# Fitting a nanobody to the helical face of a DUF465 protein

The surface covered by this nanobody lay on a DUF465 domain-containing protein from Rhodobacterales. It consisted of helices that mixed charged side chains with leucines, an alanine and a phenylalanine, together with a short connecting loop. All structures and outcomes were computed from models of the complex, and none was measured.

Target sequence: MWRTLPMAEMMHEIADDFPEFADKLTTMREADTGFAEKLAEYDLLNKKVIEAETREKPTHHFREEALKKKRALLKDEIYTVLSA

Starting nanobody: QVQLQESGGGLVQAGGSLRLSCTTSGFTFSILLISWFRQAPGEEREFVGAINSKGDSTDYADSVKGRFTISRDNAKNTFYLQMNSLKTEDTAVYYCAAMTPRPSGLNPDDDYDYWGQGTQVTVSS

This is the structural model for those sequences.
Amino acid sequence: MWRTLPMAEMMHEIADDFPEFADKLTTMREADTGFAEKLAEYDLLNKKVIEAETREKPTHHFREEALKKKRALLKDEIYTVLSA
Amino acid sequence: QVQLQESGGGLVQAGGSLRLSCTTSGFTFSILLISWFRQAPGEEREFVGAINSKGDSTDYADSVKGRFTISRDNAKNTFYLQMNSLKTEDTAVYYCAAMTPRPSGLNPDDDYDYWGQGTQVTVSS
Repeated sequence: MWRTLPMAEMMHEIADDFPEFADKLTTMREADTGFAEKLAEYDLLNKKVIEAETREKPTHHFREEALKKKRALLKDEIYTVLSA
Repeated sequence: QVQLQESGGGLVQAGGSLRLSCTTSGFTFSILLISWFRQAPGEEREFVGAINSKGDSTDYADSVKGRFTISRDNAKNTFYLQMNSLKTEDTAVYYCAAMTPRPSGLNPDDDYDYWGQGTQVTVSS
């Protein structure tokens, strides 16, 4: 049986997607200002996607789809940096 | 330089039609979403409609559904807003806006990375 979670508990941090890079994520977030900004942008974008999916803010389905694509592209950029 | 530029605004009688254009230039990356917005004096900016990146699907605000149509011309890097059966309440400055893969910064209220300067549409009775 599925349990519905509160919005804040449904938020998924980028670190959960890259457990093998957990230490590098922490290190680079502190050492590289550009990377830290990219992570902060990902977190904001992820919040926007979750709000669109749960309809906490007015939205249309094309906006939701476009935000998901933007999130996926940013995640790929983060992975490229982590795996370098 | 990346730009969006609206054109085609003007004065039209109620019941009339007008076609707005949004010409894109300087984009070295794909556009994820093009949306049209409008703003009347003293009011907040209002969503009008959107077209996806492929140009094969559109969506509209309830207030314009059935009267407005968005389309694109890839050869001209231009998106159109066809406005039919215009009403006086359609009077506003109309803007096109683009969501792109580029970072938007940390502004939680700004989903769109690029905006045109706007074009005035005035519908007289």

Of the nanobody's three binding loops, CDR1 and CDR2 covered the stretch from target His61 to Lys70. CDR3 reached across to target Glu41 and formed salt bridges with Lys48, Arg63 and Lys70.

## Round 1: Gly105Tyr and Asn107Tyr

In CDR3, Gly105 grazed target Glu41 and Leu44, while Asn107 grazed target Leu44 and Lys48. Replacing both with tyrosine left predicted binding essentially unchanged. Neither ring found a lasting contact, and the starting design remained the running best.

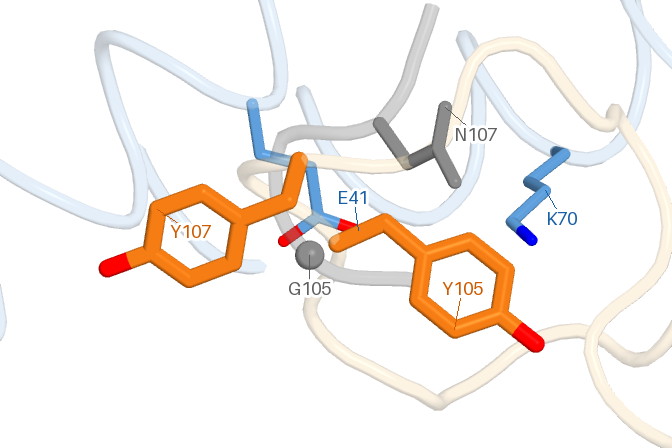
Gly105Tyr and Asn107Tyr near target Glu41 and Lys70, with old side chains gray, new ones orange and target residues blue. Throughout, dashed lines are the polar contacts of just the one model drawn; some don't hold up in repeat predictions, and the text doesn't count them.

## Round 2: Ser57Ala

Ser57 in CDR2 rested against target Phe62. Alanine was predicted to be tolerated, without a gain, and was not adopted. It touched the same ring, suggesting that the serine hydroxyl contributed little.

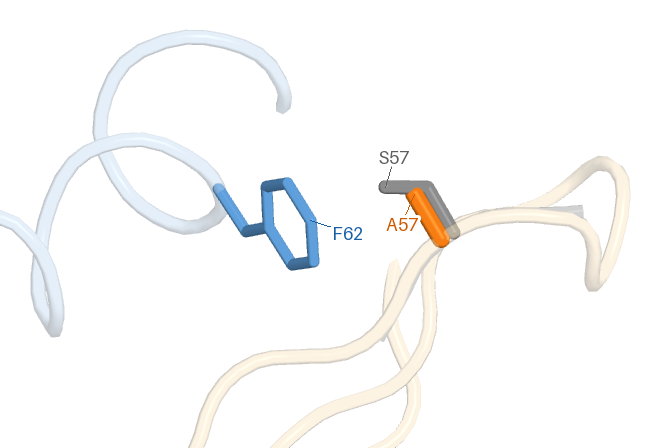
Ser57Ala beside target Phe62.

## Round 3: Ser35Arg and Asp59Ser

Ser35 in CDR1 had no consistent target contact, whereas Asp59 in CDR2 lay against target His61 and Phe62. The variant was predicted to bind more weakly and was dropped. It could not be placed reliably on the target, so contacts offered no explanation.

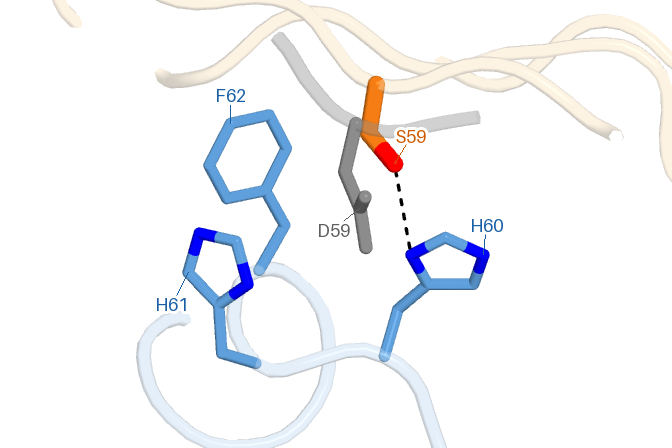
Asp59Ser with target His60, His61 and Phe62.

## Round 4: Asp59Ser

Asp59, the neighbor of target His61 and Phe62, was now replaced alone. Predicted binding stayed about level, and the running best stood. Serine kept only the Phe62 contact. The previous loss therefore probably involved Ser35Arg, whose long, charged side chain may have been hard to accommodate.

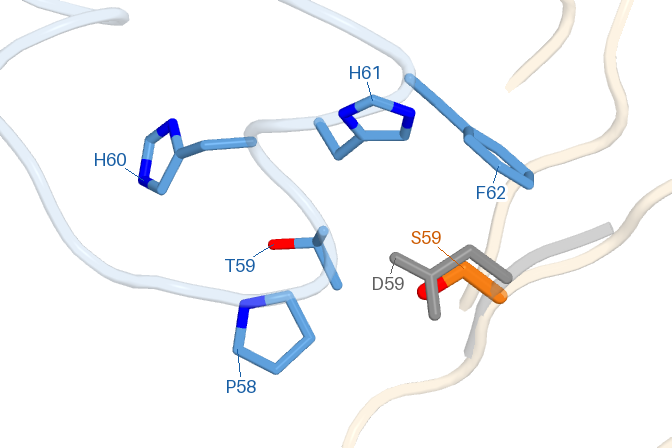
Asp59Ser beside the target segment from Pro58 to Phe62.

## Round 5: Pro101Ala

Pro101 in CDR3 leaned on target Leu73. The alanine variant was predicted to bind more tightly and became the running best.

Ala101 only brushed target Lys70 and Leu73, but its neighbors shifted. Binder Pro103 moved from target Glu41 to Glu77, and binder Leu106 gained a backbone hydrogen bond to target Glu41 and contact with Leu45. Removing proline's backbone constraint plausibly let the loop settle better.

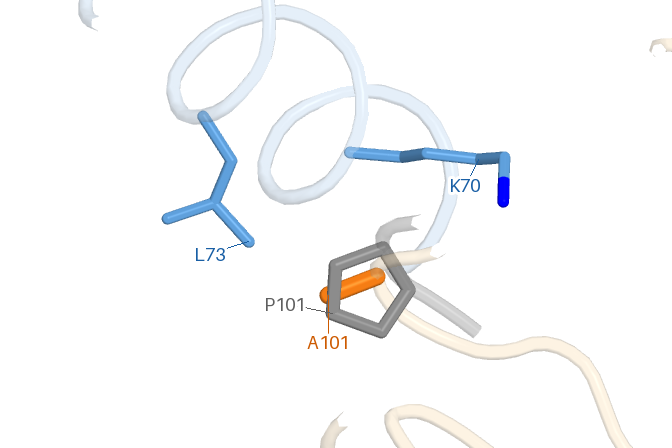
Pro101Ala with target Lys70 and Leu73.

## Round 6: Arg102Trp

The backbone of CDR3 Arg102 hydrogen-bonded to target Lys70. Tryptophan was predicted to be severely damaging and was discarded. No dependable model of the complex emerged, but a rigid, uncharged ring may have been a poor substitute for flexible arginine near the target's glutamates.

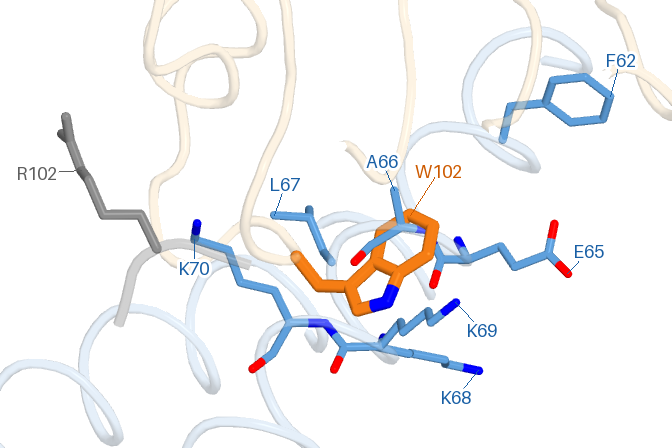
Arg102Trp laid onto the earlier design's pose, with target Phe62 and Glu65 through Lys70.

## Round 7: Leu32Val and Pro103Tyr

Leu32 in CDR1 touched target Ala66, Lys69 and Lys70, and Pro103 in CDR3 touched target Glu77. The pair was computed to be unfavorable and was not kept. The binding geometry became uncertain. Valine may have lacked reach, or tyrosine may have crowded the loop.

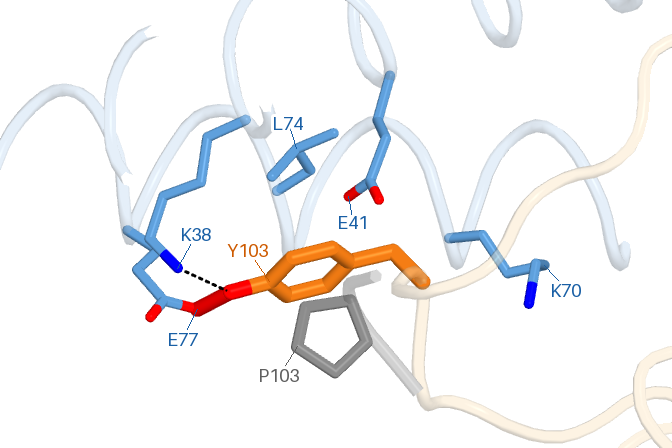
Pro103Tyr among target Lys38, Glu41, Lys70, Leu74 and Glu77.

## Round 8: Thr58Tyr and Thr100Glu

Thr58 in CDR2 skimmed target Phe62, and the backbone of CDR3 Thr100 hydrogen-bonded to target Lys70. Predicted binding hardly moved, so neither replacement was retained.

Both new residues kept the old contacts. Binder Arg102 gained a salt bridge to target Glu41 and contact with Glu77, but lost its bond to Lys70 and approached the like-charged Lys38. Binder Pro103 and Leu106 also lost contacts, so gains and losses may have canceled.

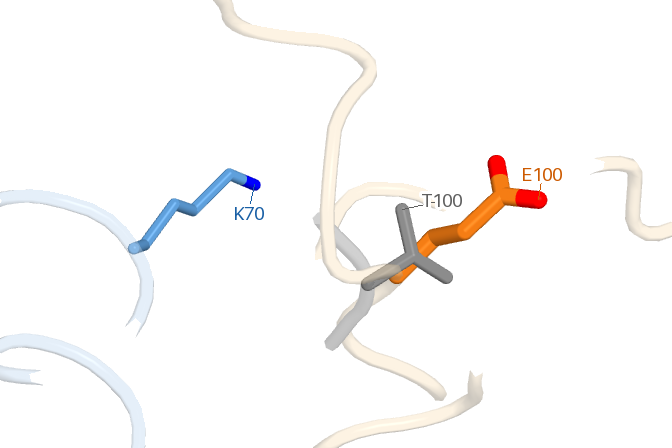
Thr100Glu beside target Lys70.

## Round 9: Ser57Asn and Met99Gly

Binder Ser57 met target Phe62, while Met99 in CDR3 covered target Ala66 and Leu67. These replacements were predicted to destabilize the complex greatly and were dropped. No reliable placement was found. Glycine probably uncovered the hydrophobic patch and loosened the loop, although asparagine could have contributed.

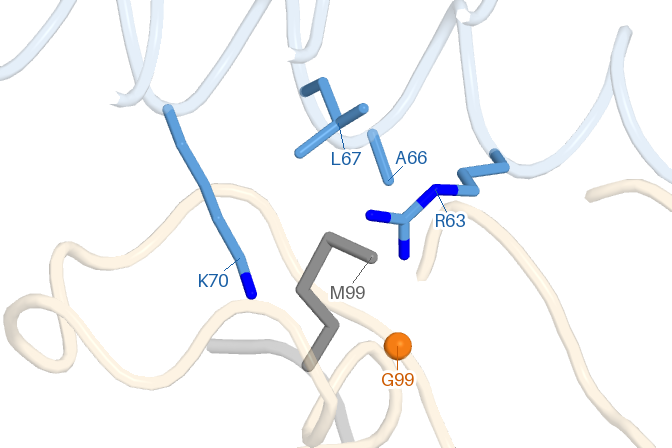
Met99Gly with target Arg63, Ala66, Leu67 and Lys70.

## Round 10: Leu33Ile and Met99Tyr

Leu33 in CDR1 sat on target Phe62 and Ala66, and binder Met99 on target Ala66 and Leu67. Predicted binding was sharply reduced, leaving the running best in place. The new contacts could not be assigned confidently. Tyrosine may have been too bulky here, or isoleucine's branching may have fitted poorly.

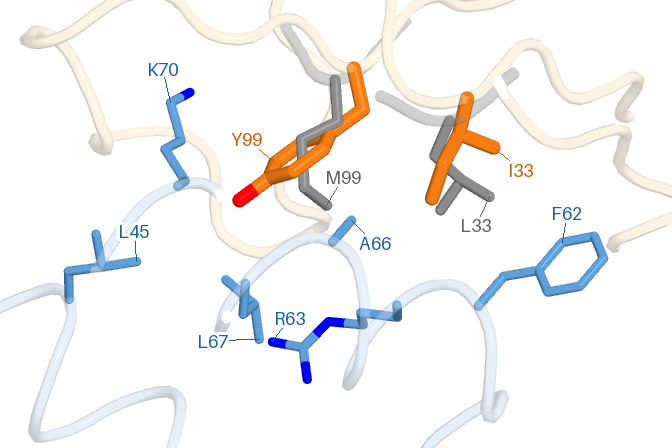
Met99Tyr and Leu33Ile with target residues including Phe62, Ala66 and Leu67.

## Round 11: Lys54Ala, Ser57Ala, Met99Ile and Thr100Val

In CDR2, Lys54 had no regular partner and Ser57 touched target Phe62. In CDR3, Met99 covered target Ala66 and Leu67, and Thr100 made a backbone hydrogen bond to target Lys70. The set was computed to be favorable and joined Pro101Ala in the running best.

Ala54 stayed clear of the target, Ala57 kept Phe62, Ile99 kept only Ala66, and Val100 merely grazed Lys70. Binder Arg102 again bridged to target Glu41, a shift that had brought no net gain in round 8. The contacts thus gave no clear explanation, and no single replacement could be credited.

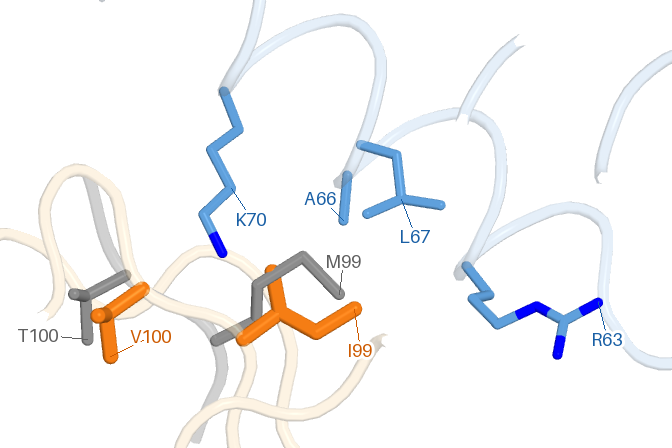
Met99Ile and Thr100Val with target Arg63, Ala66, Leu67 and Lys70.

## Round 12: Asp110Ser

Asp110 in CDR3 hydrogen-bonded through its backbone to target Lys48. Serine reduced predicted binding and was not kept. The backbone bond survived, so the cost may have come from removing a negative charge near the lysine.

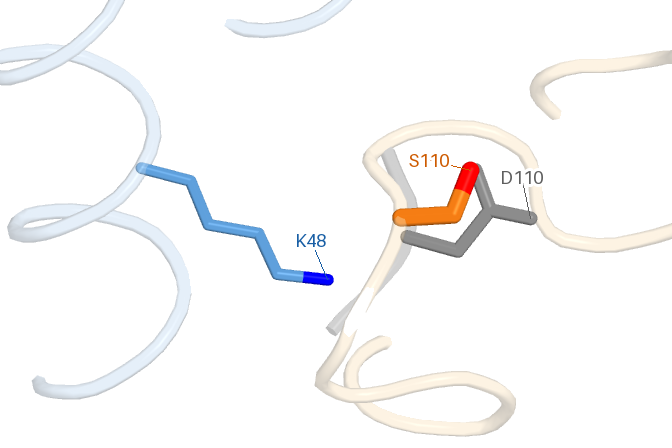
Asp110Ser beside target Lys48.

## Round 13: Ala57Leu, Arg102Leu, Asp111Thr and Asp113Gly

Binder Ala57 touched target Phe62. The CDR3 residues formed salt bridges: Arg102 with target Glu41 and Glu77, Asp111 with target Lys48 and Arg63, and Asp113 with target Lys70. The variant was predicted to bind far more weakly and was discarded. Its position on the target was unresolved. Losing the complementary charges was a likely cause, though the individual effects were not separated.

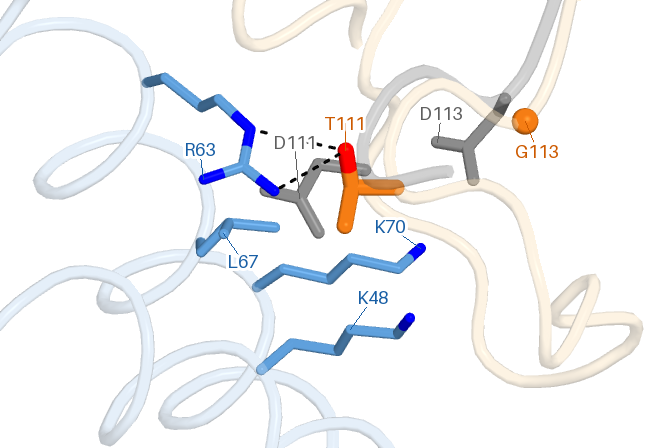
Asp111Thr and Asp113Gly with target Lys48, Arg63, Leu67 and Lys70.

## Round 14: Phe29Ser and Thr58Trp

Phe29 in CDR1 made no persistent target contact, and binder Thr58 only skimmed target Phe62. Predicted binding improved, and both replacements entered the running best.

Ser29 remained off the interface, while Trp58 lay against target His61 and Phe62. Binder Ala50 and Asp56 gained contact with Phe62 as Ala57 lost it, and binder Asn52 hydrogen-bonded to target Glu65. The broad indole may have supplied packing that tyrosine had not in round 8, although Phe29Ser could also have helped.

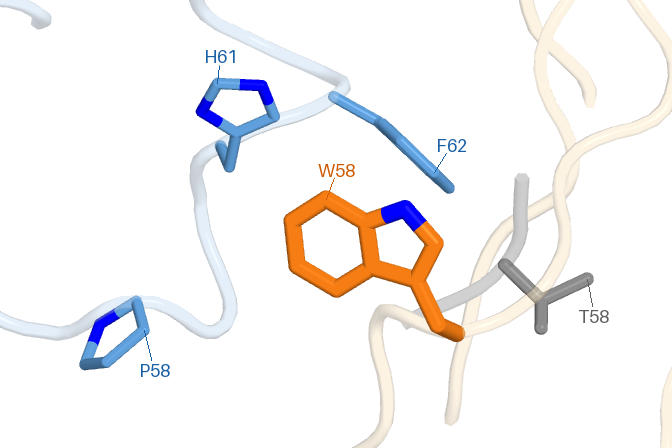
Thr58Trp with target Pro58, His61 and Phe62, the old binder laid onto the new pose.

## Round 15: Asp56Glu and Asp113Lys

Asp56 in CDR2 rested on target Phe62, and binder Asp113 paired with target Lys70. The replacements were predicted to destabilize the complex and were dropped. Glu56 came close to the negative target Glu65, while Lys113 lost the salt bridge and found no other partner. Either electrostatic change could have explained the decline.

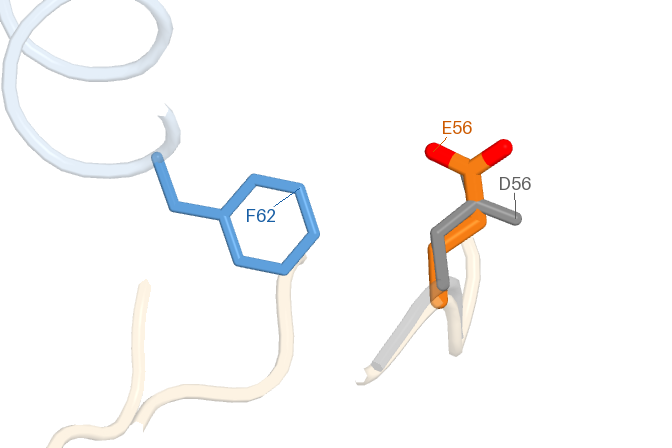
Asp56Glu beside target Phe62.

## Round 16: Leu33Phe, Ser53Gln, Arg102Asn and Pro108Ile

Binder Leu33 contacted target Phe62, Arg63 and Ala66, and CDR2 Ser53 brushed target Lys69. In CDR3, Arg102 bridged target Glu41 and Glu77, and Pro108 touched target Leu44. The combination was computed to be strongly unfavorable and was not adopted. Without a trustworthy structure, lost salt bridges and crowding by phenylalanine remained only possible reasons.

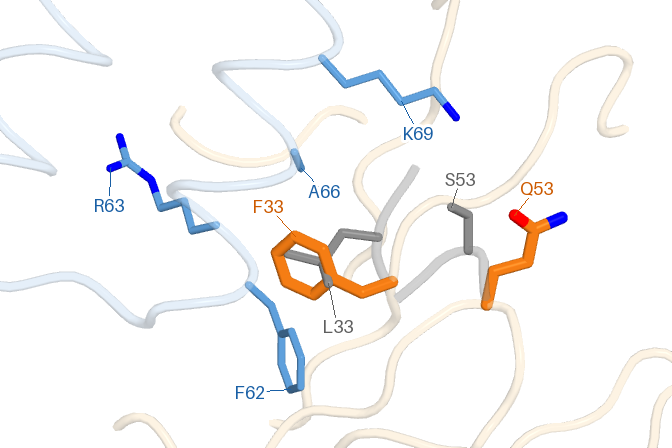
Leu33Phe and Ser53Gln with target Phe62, Arg63, Ala66 and Lys69.

## The final design and the target's preferences

The overall best design came from round 14 and carried Phe29Ser, Lys54Ala, Ser57Ala, Thr58Trp, Met99Ile, Thr100Val and Pro101Ala. It was predicted to bind far more tightly than the start, with moderate confidence in the modelled interface.

Final nanobody: QVQLQESGGGLVQAGGSLRLSCTTSGFTSSILLISWFRQAPGEEREFVGAINSAGDAWDYADSVKGRFTISRDNAKNTFYLQMNSLKTEDTAVYYCAAIVARPSGLNPDDDYDYWGQGTQVTVSS

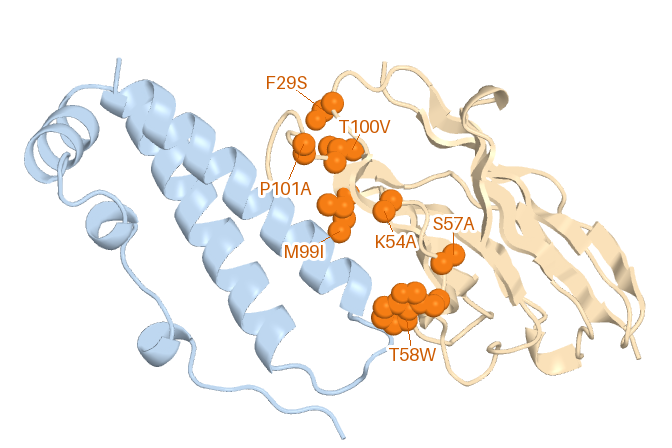
The final complex, with the target pale blue, the binder pale orange and side chains that differ from the start as orange spheres.

The predictions favored matching the target's helices with complementary CDR3 charges. Binder Arg102 faced target Glu41 and Glu77, while aspartates at binder positions 110, 111 and 113 faced the basic patch of Lys48, Arg63 and Lys70. Alanine was preferred over proline at binder position 101.

They also favored enclosing target Phe62 with CDR2, including a large aromatic residue at 58, and covering the area around target Ala66 with medium-sized aliphatic residues at binder positions 32, 33 and 99. Much of this evidence came from combined replacements.

The predictions argued against removing or reversing those CDR3 charges. Variants with glycine or tyrosine at binder position 99, arginine at 35, or a longer acid at 56 also fared poorly, although each carried another replacement as well.